# Refining an antibody Fv against bacterial thioredoxin

An arginine stands on a surface loop of bacterial thioredoxin, offering a binder both a positive charge and a long hydrocarbon stem. Thioredoxin, a small redox protein, is the target of the Fv examined here. Every structure and outcome below is a model prediction, not an experimental result.

Target sequence: MAAQITDATFEASVLKSAIPVLIDFWAPWCGPCRAMGPVIDELAAEYEGKVLIVKMNVDDNPATPSKYGIRAIPTLILFKNGEVVEQVTGAVSKSSIKDMIAQKALG

Starting Fv: VH: QVQLPESGPRLVKPSETLSLTCSVSGESISNVPSYWTWIRQHPGKGLEWIGNIQSTGITNYSPSLKTRLTISIDTSKNQFYLRLNSATAADTAVYYCARDRYIPHGGSYYLPLMDVWGQGTTVTVSS VL: DIVMTQSPLSLPVTPGEPASISCRSSQSSVGLLGNRDADWYLQKPGQSPQLLIYLTSNRASGVPDRFSGSGSGTYFTLKISRVEAEDVGVYYCMQLSLTSATFGQGTKVEIK

Co-folded model of the target and the binder:
């Protein structure tokens, strides 16, 4: 199950991560976000040790969404070496996320 | 049709608390995908975002005002409120409430859109 | 802390001619690929602001097609292809996130 991160843990967990990080920005009231949740959980297990896959609830954590100009949810952001390397807006398939990880994080 | 009339005292003395009410009609304020927003406009000046509140009580405040600012909500009355402590003449403005409504886009995500505004109420801070 | 800077602040226009308003966000492409979005509002004299453009280029319901928006990076433009007398008022650009909003200073459009 993908871990939840907060504004307080973002720098340590994401910006200072030794491996690439994929963040799912979500909210409990967002149907497409909840539908994508199980896909994110599967990927977190599949990429354990290779890509850190985490979630951030934007209702509880306002600073990070504001810093990265996030307006729409769900939004996925992929970090590598503390830098954004990809952003995807809206619910997407598991295969699309895997392709993005292969091309932008691991390739 | 959603309406957002503002109400409250039009004259506030310096150092007192500025208190306003936004009464929401045509929709339940408990609608989770909406944020309920306060905005003000100083005489002859532009629009300034003050803050917002979700029905769950989650608030976001403008950094310049947050030390004096409280926004609260009463879902049983379908109202949300602005309280600004230690008022000064610089707080003289027209105050608007607004709805920040989430809309679907492309069927796969939601985004907020500030689509409905109240008519505004003028508050003067003066002795 | 985002600052939205509009130019010009005052725009006298002749009816029938085009007009253009620019807006720049102080926040560069920090951590994001591609453009940021901006919304545009019109406040006609004596009225509340009304939404014209959202997500940089989408016209709100009921907004005439003479209004268009565009943007690249942190720079956004509102254009009116042929100004009409009813277009007078103050135009605001704005960046809206899930948890905050910031308005530009406003551009007053008036008939010269």
């Amino acid at each position: 199950m993908a871990a939840q991160i907060t504004d307080a843990t973002f720098e340590a967990s994401v910006l200072k991560s030794a491996i690439p990080v994929l963040i799912d920005f979500w909210a409990p009231w967002c149907g497409p976000c909840r539908a994508m949740g199980p896909v994110i959980d599967e990927l977190a297990a599949e990429y354990e040790g290779k890509v850190l896959i985490v979630k951030m609830n934007v209702d509880d954590n306002p600073a990070t969404p504001s810093k990265y100009g996030i307006r729409a949810i769900p939004t996925l952001i992929l970090f590598k070496n503390g830098e954004v390397v990809e952003q995807v807006t809206g619910a997407v398939s598991k295969s699309s996320i895997k392709d993005m990880i292969a091309q932008k994080a691991l390739g | 049709q959603v309406q957002l009339p503002e109400s409250g005292p039009r004259l506030v003395k310096p150092s007192e608390t500025l208190s306003l009410t936004c009464s929401v009609s045509g929709e339940s304020i408990s609608n989770v995908p909406s944020y309920w927003t306060w905005i003000r406009q100083h005489p002859g000046k532009g629009l300034e975002w003050i803050g917002n509140i979700q029905s769950t009580g989650i608030t976001n405040y403008s950094p310049s005002l947050k030390t004096r600012l409280t926004i609260s909500i009463d879902t049983s009355k379908n109202q949300f409120y602005l309280r600004l402590n230690s008022a000064t003449a610089a707080d003289t403005a027209v105050y608007y409430c607004a709805r920040d409504r989430y809309i679907p886009h492309g069927g796969s995500y939601y985004l907020p859109l500030m689509d409905v505004w109240g008519q505004g109420t003028t508050v003067t801070v003066s002795s | 802390d985002i600052v939205m800077t509009q130019s010009p602040l005052s725009l006298p226009v002749t009816p029938g001619e085009p007009a253009s308003i620019s807006c720049r966000s102080s926040q560069s492409s920090v951590g994001l690929l591609g453009n940021r979005d901006a919304d545009w509002y019109l406040q006609k004299p004596g009225q509340s602001p009304q939404l014209l453009i959202y997500l940089t280029s989408n016209r709100a319901s009921g907004v005439p097609d003479r209004f268009s928006g565009s943007g690249s990076g942190t720079y956004f433009t509102l254009k009116i292809s042929r100004v009409e007398a009813e277009d007078v008022g103050v135009y605001y650009c704005m960046q809206l996130s899930l948890t905050s909003a910031t308005f530009g200073q406003g551009t007053k459009v008036e008939i010269k």

HC and LC mark the binder's heavy- and light-chain residues, numbered sequentially along each chain; unprefixed residues, such as that arginine, R71, are the target's. Each candidate is built on the incumbent, the best design so far.

## HC Y109Q + LC D39N + LC S97D

HC Y109 in CDR-H3 packs against A72, T89 and G90. LC D39 in CDR-L1 forms a salt bridge with R71, while LC S97 in CDR-L3 has no steady contact. Predicted binding deteriorates sharply, and no reliable pose emerges. Losing both a ring and a charge pair probably hurts, though their effects cannot be separated.

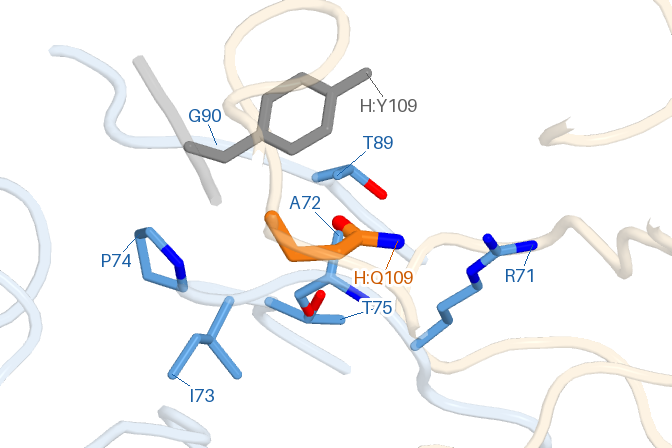
HC Y109Q overlaid on the earlier pose near A72, T89 and G90, with the old side chain gray, the new one orange and target residues blue. Here and below, any dashes link polar atoms that lie close in one sampled model; only those that persist from model to model count as bonds in the text.

## HC S108T + HC L111Y

In CDR-H3, HC S108 makes a backbone hydrogen bond with A91, and HC L111 rests on A72. Predicted affinity is reduced. The threonine packs on G90 without that bond, the tyrosine meets R71, and CDR-L1 loses Y68 and E86. Added bulk may displace the loops.

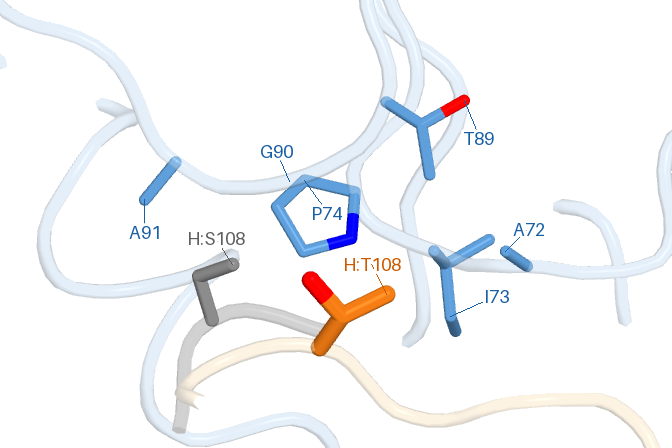
HC S108T near G90 and A91, with the old binder overlaid on the new pose.

## LC S29F + LC L96E

LC S29 in CDR-L1 has no steady partner; LC L96 in CDR-L3 packs on R71. This candidate is predicted to bind more tightly and becomes the incumbent. The phenylalanine lies against Y68 and G69, and the glutamate still packs on R71. LC L98 gains packing and a backbone bond with I70, while LC L32 leaves Y68 and LC L55 leaves R71. The gain may reflect this broader resettling.

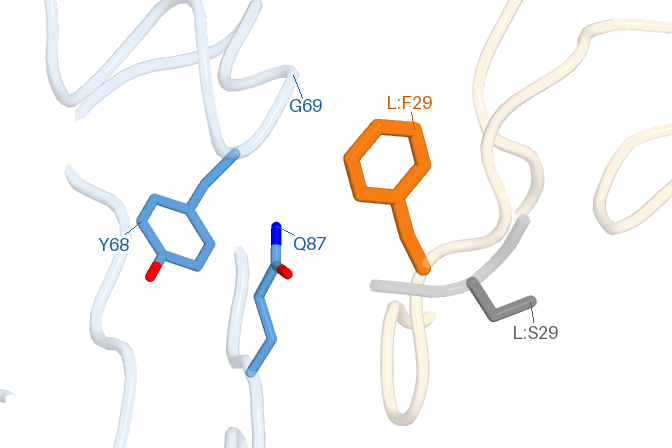
LC S29F beside Y68 and G69, with the old binder overlaid on the new pose.

## LC E96Q

LC E96 lies against R71. With glutamine installed, the model expects an equivalent binder, so the incumbent stays. The packing survives, suggesting that the negative charge adds little here.

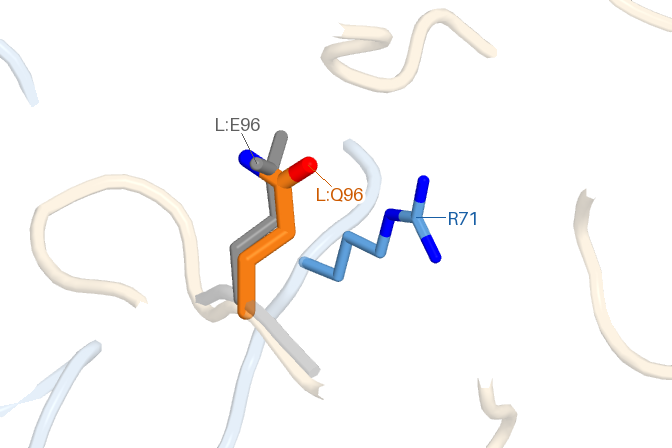
LC E96Q beside R71.

## LC T99I

LC T99 in CDR-L3 packs on P62 and hydrogen-bonds to its backbone. Modelled binding improves, and the replacement is kept. Isoleucine gives up the bond but covers both P62 and S66, so a larger nonpolar group seems to suit this helix. Elsewhere, contacts form with C30, S66 and K67, while others with D59 and I70 disappear.

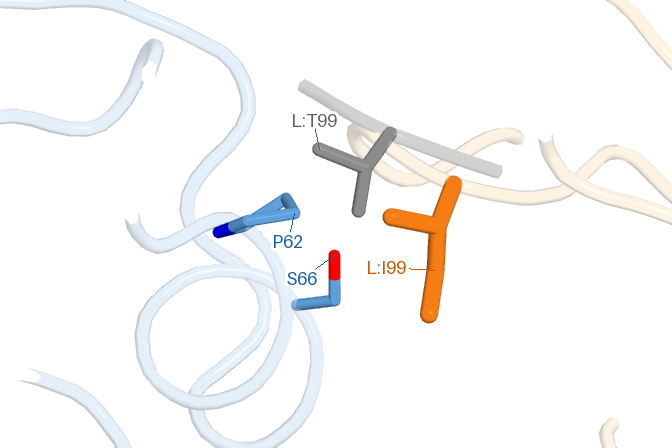
LC T99I beside P62 and S66.

## LC F29V + LC L32R

In CDR-L1, LC F29 packs on Y68 and G69, and LC L32 now lacks a steady contact. The candidate is a weaker predicted binder. Valine only grazes K67 and Y68, arginine brushes Q87, and LC V30 loses its backbone bond with K67. Either replacement could be unsettling the loop.

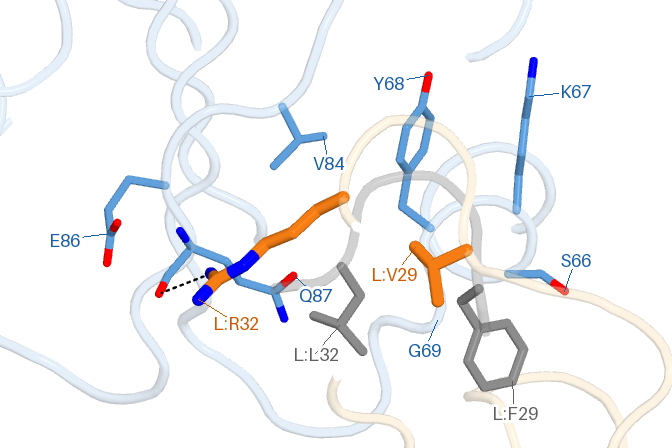
LC F29V + LC L32R near K67, Y68 and Q87.

## HC Y110D + LC L55Y

HC Y110 in CDR-H3 covers W29, C30 and P32 and makes a backbone bond with I73. LC L55 in CDR-L2 only skims R71. Computed binding falls steeply, leaving no dependable pose. Aspartate is probably a poor match for this nonpolar patch, although the new tyrosine may also crowd R71.

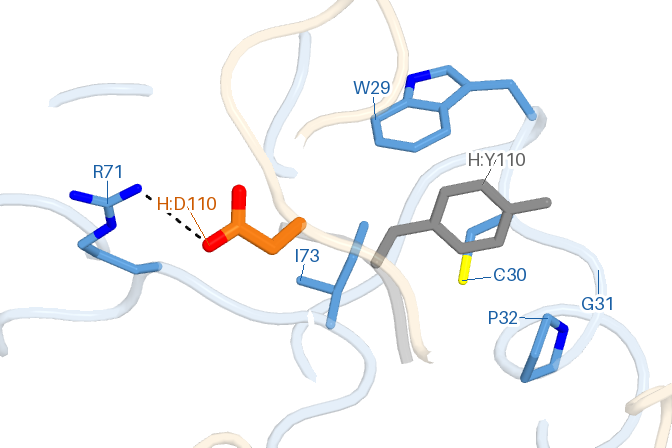
HC Y110D near W29, C30, P32 and I73.

## HC Y109E + HC L111S

HC Y109 and HC L111 flank A72, with the tyrosine also reaching T89 and G90. Predicted affinity is greatly reduced, and the model cannot place the binder with confidence. Smaller polar side chains likely strip CDR-H3 of its hydrophobic grip.

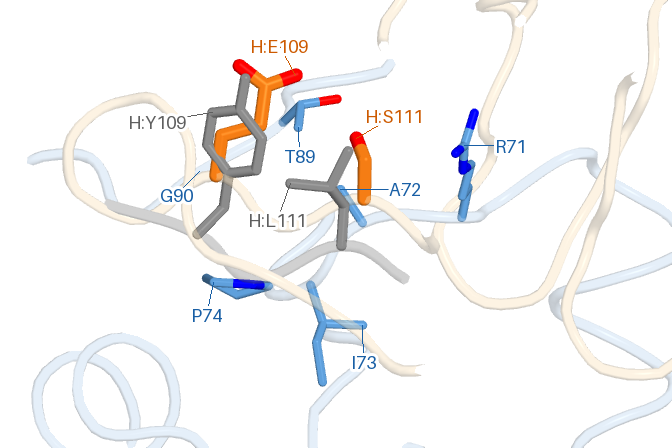
HC Y109E + HC L111S overlaid on the earlier pose near A72, T89 and G90.

## LC L33M + LC D39G + LC L98K

LC L33 in CDR-L1 touches V85, and LC D39 pairs with R71. LC L98 in CDR-L3 packs on V58 and P65, its backbone bonding to S66. The candidate is expected to bind far less tightly, with no settled pose. The missing salt bridge and a lysine in a nonpolar slot are both plausible causes.

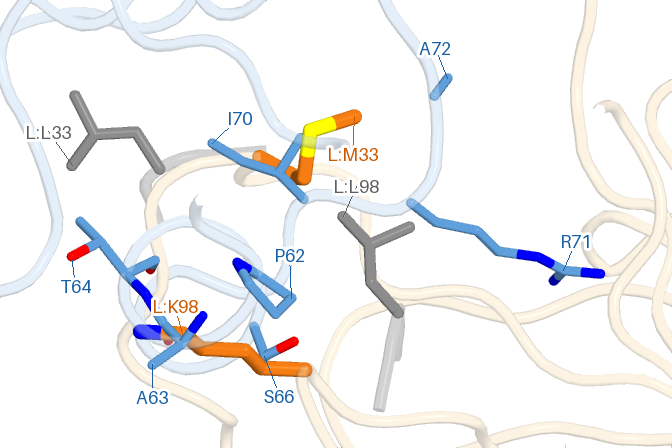
LC L98K + LC L33M overlaid on the earlier pose near P62, S66 and R71.

## LC L32T + LC E96L

LC L32 has no regular partner, while LC E96 packs on R71. Together the replacements give an inferior predicted binder. Threonine reaches Y68, leucine keeps the R71 contact and HC I58 regains D59, but LC S97 and LC L98 both lose contacts with S66. That loosening may explain the decline.

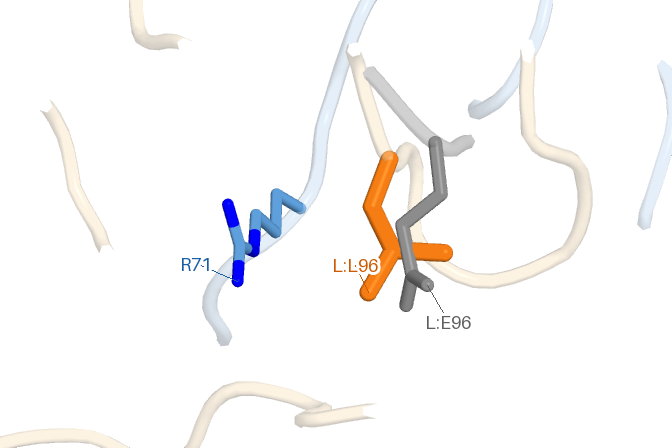
LC E96L beside R71.

## HC Y109F + HC P112L

HC Y109 sits on A72, T89 and G90. HC P112, also in CDR-H3, packs on R71 and bonds to it through its backbone. Modelled binding improves, making this the incumbent. Phenylalanine keeps the same partners, so the hydroxyl appears dispensable. Leucine adds a backbone-to-backbone bond with R71, plausibly through the amide hydrogen that proline lacks, and HC L111 shifts from A72 to R71. Either replacement may contribute.

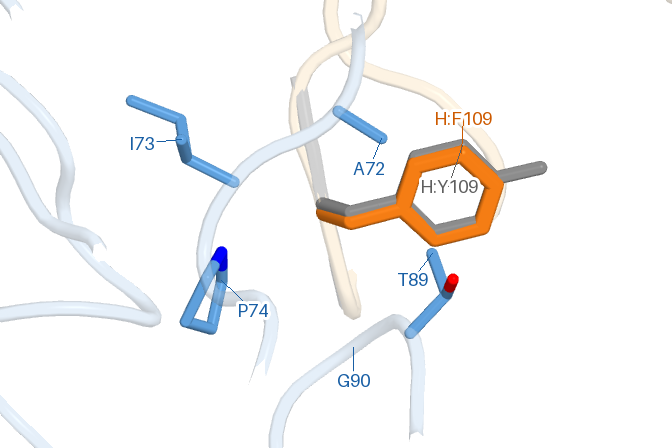
HC Y109F beside A72, T89 and G90.

## HC Y35P + LC L98V

HC Y35 in CDR-H1 lightly touches V58 and D59. LC L98 now packs on P62 and P65, still bonded to S66. This is a much weaker predicted binder. Proline makes no steady contact, and valine only brushes P62 and S66. Valine may be too short, or proline may distort CDR-H1.

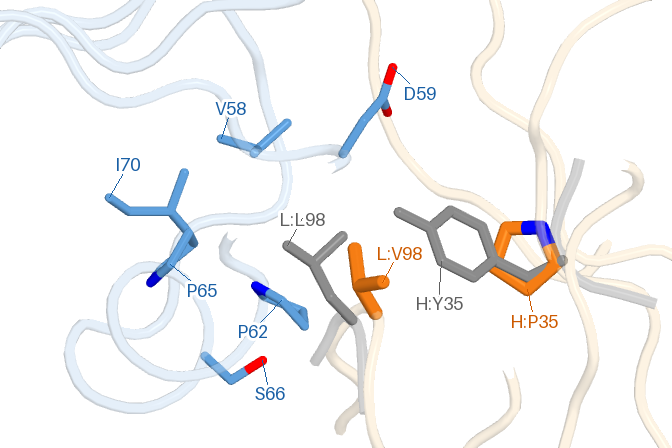
LC L98V + HC Y35P near V58, D59, P62 and S66.

## LC F29Q

LC F29 rests on Y68 and G69. Predicted binding remains comparable, and the incumbent stands. Glutamine holds no steady contact, so the ring's packing apparently contributes little at this stage.

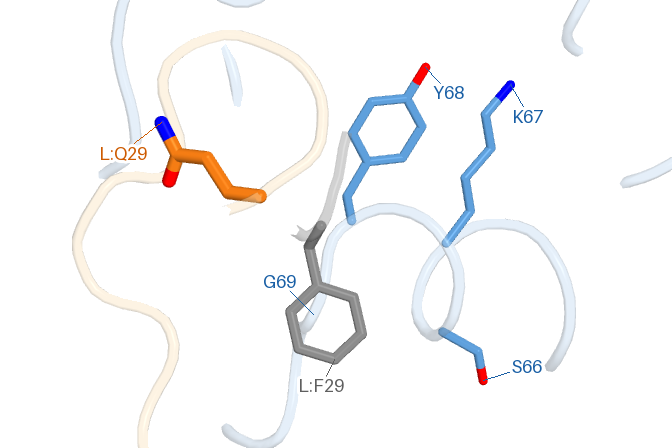
LC F29Q near Y68 and G69.

## HC Y110L

HC Y110 spans W29, C30 and P32, its backbone bonded to I73. Predicted affinity is essentially unchanged, and the tyrosine stays. Leucine loses P32 but keeps the rest, while HC Y35 gains a hydrogen bond to D59. Nonpolar bulk seems sufficient here.

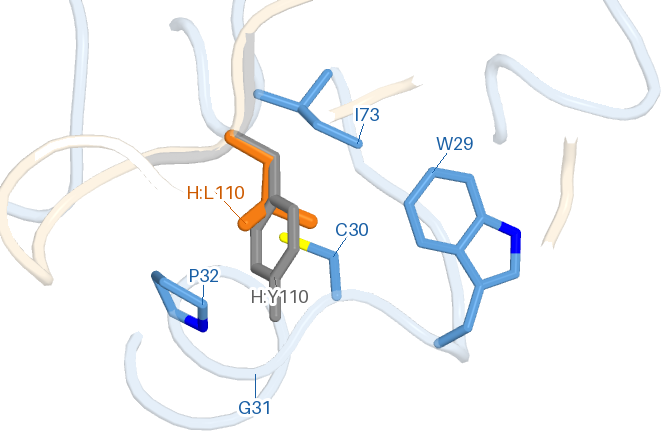
HC Y110L beside W29, C30, P32 and I73.

## HC V32P + LC A60F + LC E96L

Neither HC V32 in CDR-H1 nor LC A60 in CDR-L2 steadily touches the target. LC E96 now both packs on R71 and forms a salt bridge with it. The candidate is predicted to bind more tightly and takes over. Leucine retains only the packing, and the other new residues make no steady contact. HC Q54 gains a bond to the D59 backbone, and LC L55 packs on R71 again. An indirect adjustment is possible, but the contacts do not reveal which replacement helps.

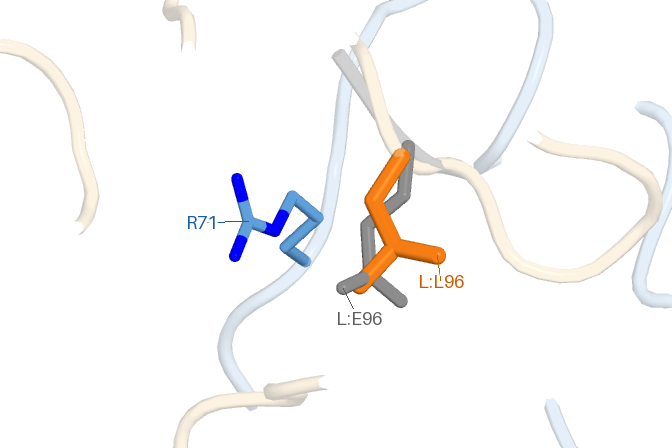
LC E96L next to R71.

## The final design

This last incumbent is the best overall, with a confidently modelled interface and far better predicted binding than the start. It carries HC V32P + HC Y109F + HC P112L and LC S29F + LC A60F + LC T99I, with LC L96 restored.

Final Fv: VH: QVQLPESGPRLVKPSETLSLTCSVSGESISNPPSYWTWIRQHPGKGLEWIGNIQSTGITNYSPSLKTRLTISIDTSKNQFYLRLNSATAADTAVYYCARDRYIPHGGSFYLLLMDVWGQGTTVTVSS VL: DIVMTQSPLSLPVTPGEPASISCRSSQSFVGLLGNRDADWYLQKPGQSPQLLIYLTSNRFSGVPDRFSGSGSGTYFTLKISRVEAEDVGVYYCMQLSLISATFGQGTKVEIK

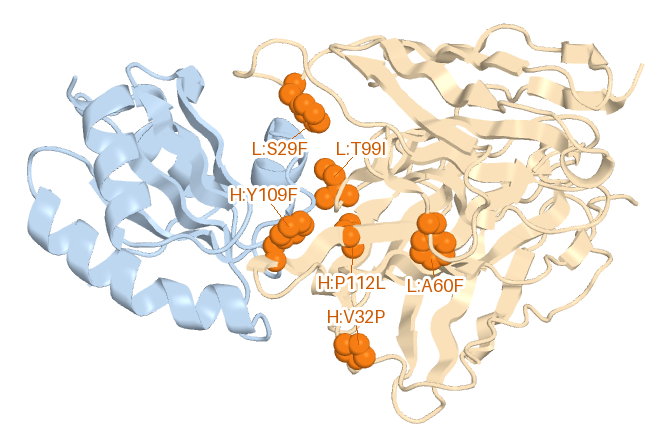
The final complex, with the target pale blue, the binder pale orange and side chains that differ from the start as orange spheres.

## What thioredoxin wants from a binder

The predictions favor a hydrophobic CDR-H3: an aromatic ring at HC 109 against A72, T89 and G90, and tyrosine or leucine at HC 110 against W29 and C30. Backbone bonds from HC S108, HC Y110 and HC L112 tie the loop to A91, I73 and R71.

Around R71, they favor leucines along the stem and LC D39 for the charge; an additional acid at LC 96 appears unnecessary. The P62–S66 stretch suits LC L98 and LC I99, the latter being the only gain traced to a single replacement. LC 29 accepts phenylalanine or glutamine.

Avoid polar replacements at HC 109, acids at HC 110, removal of LC D39, and short or charged residues at LC 98. Each accompanies a large predicted loss, though always alongside other replacements.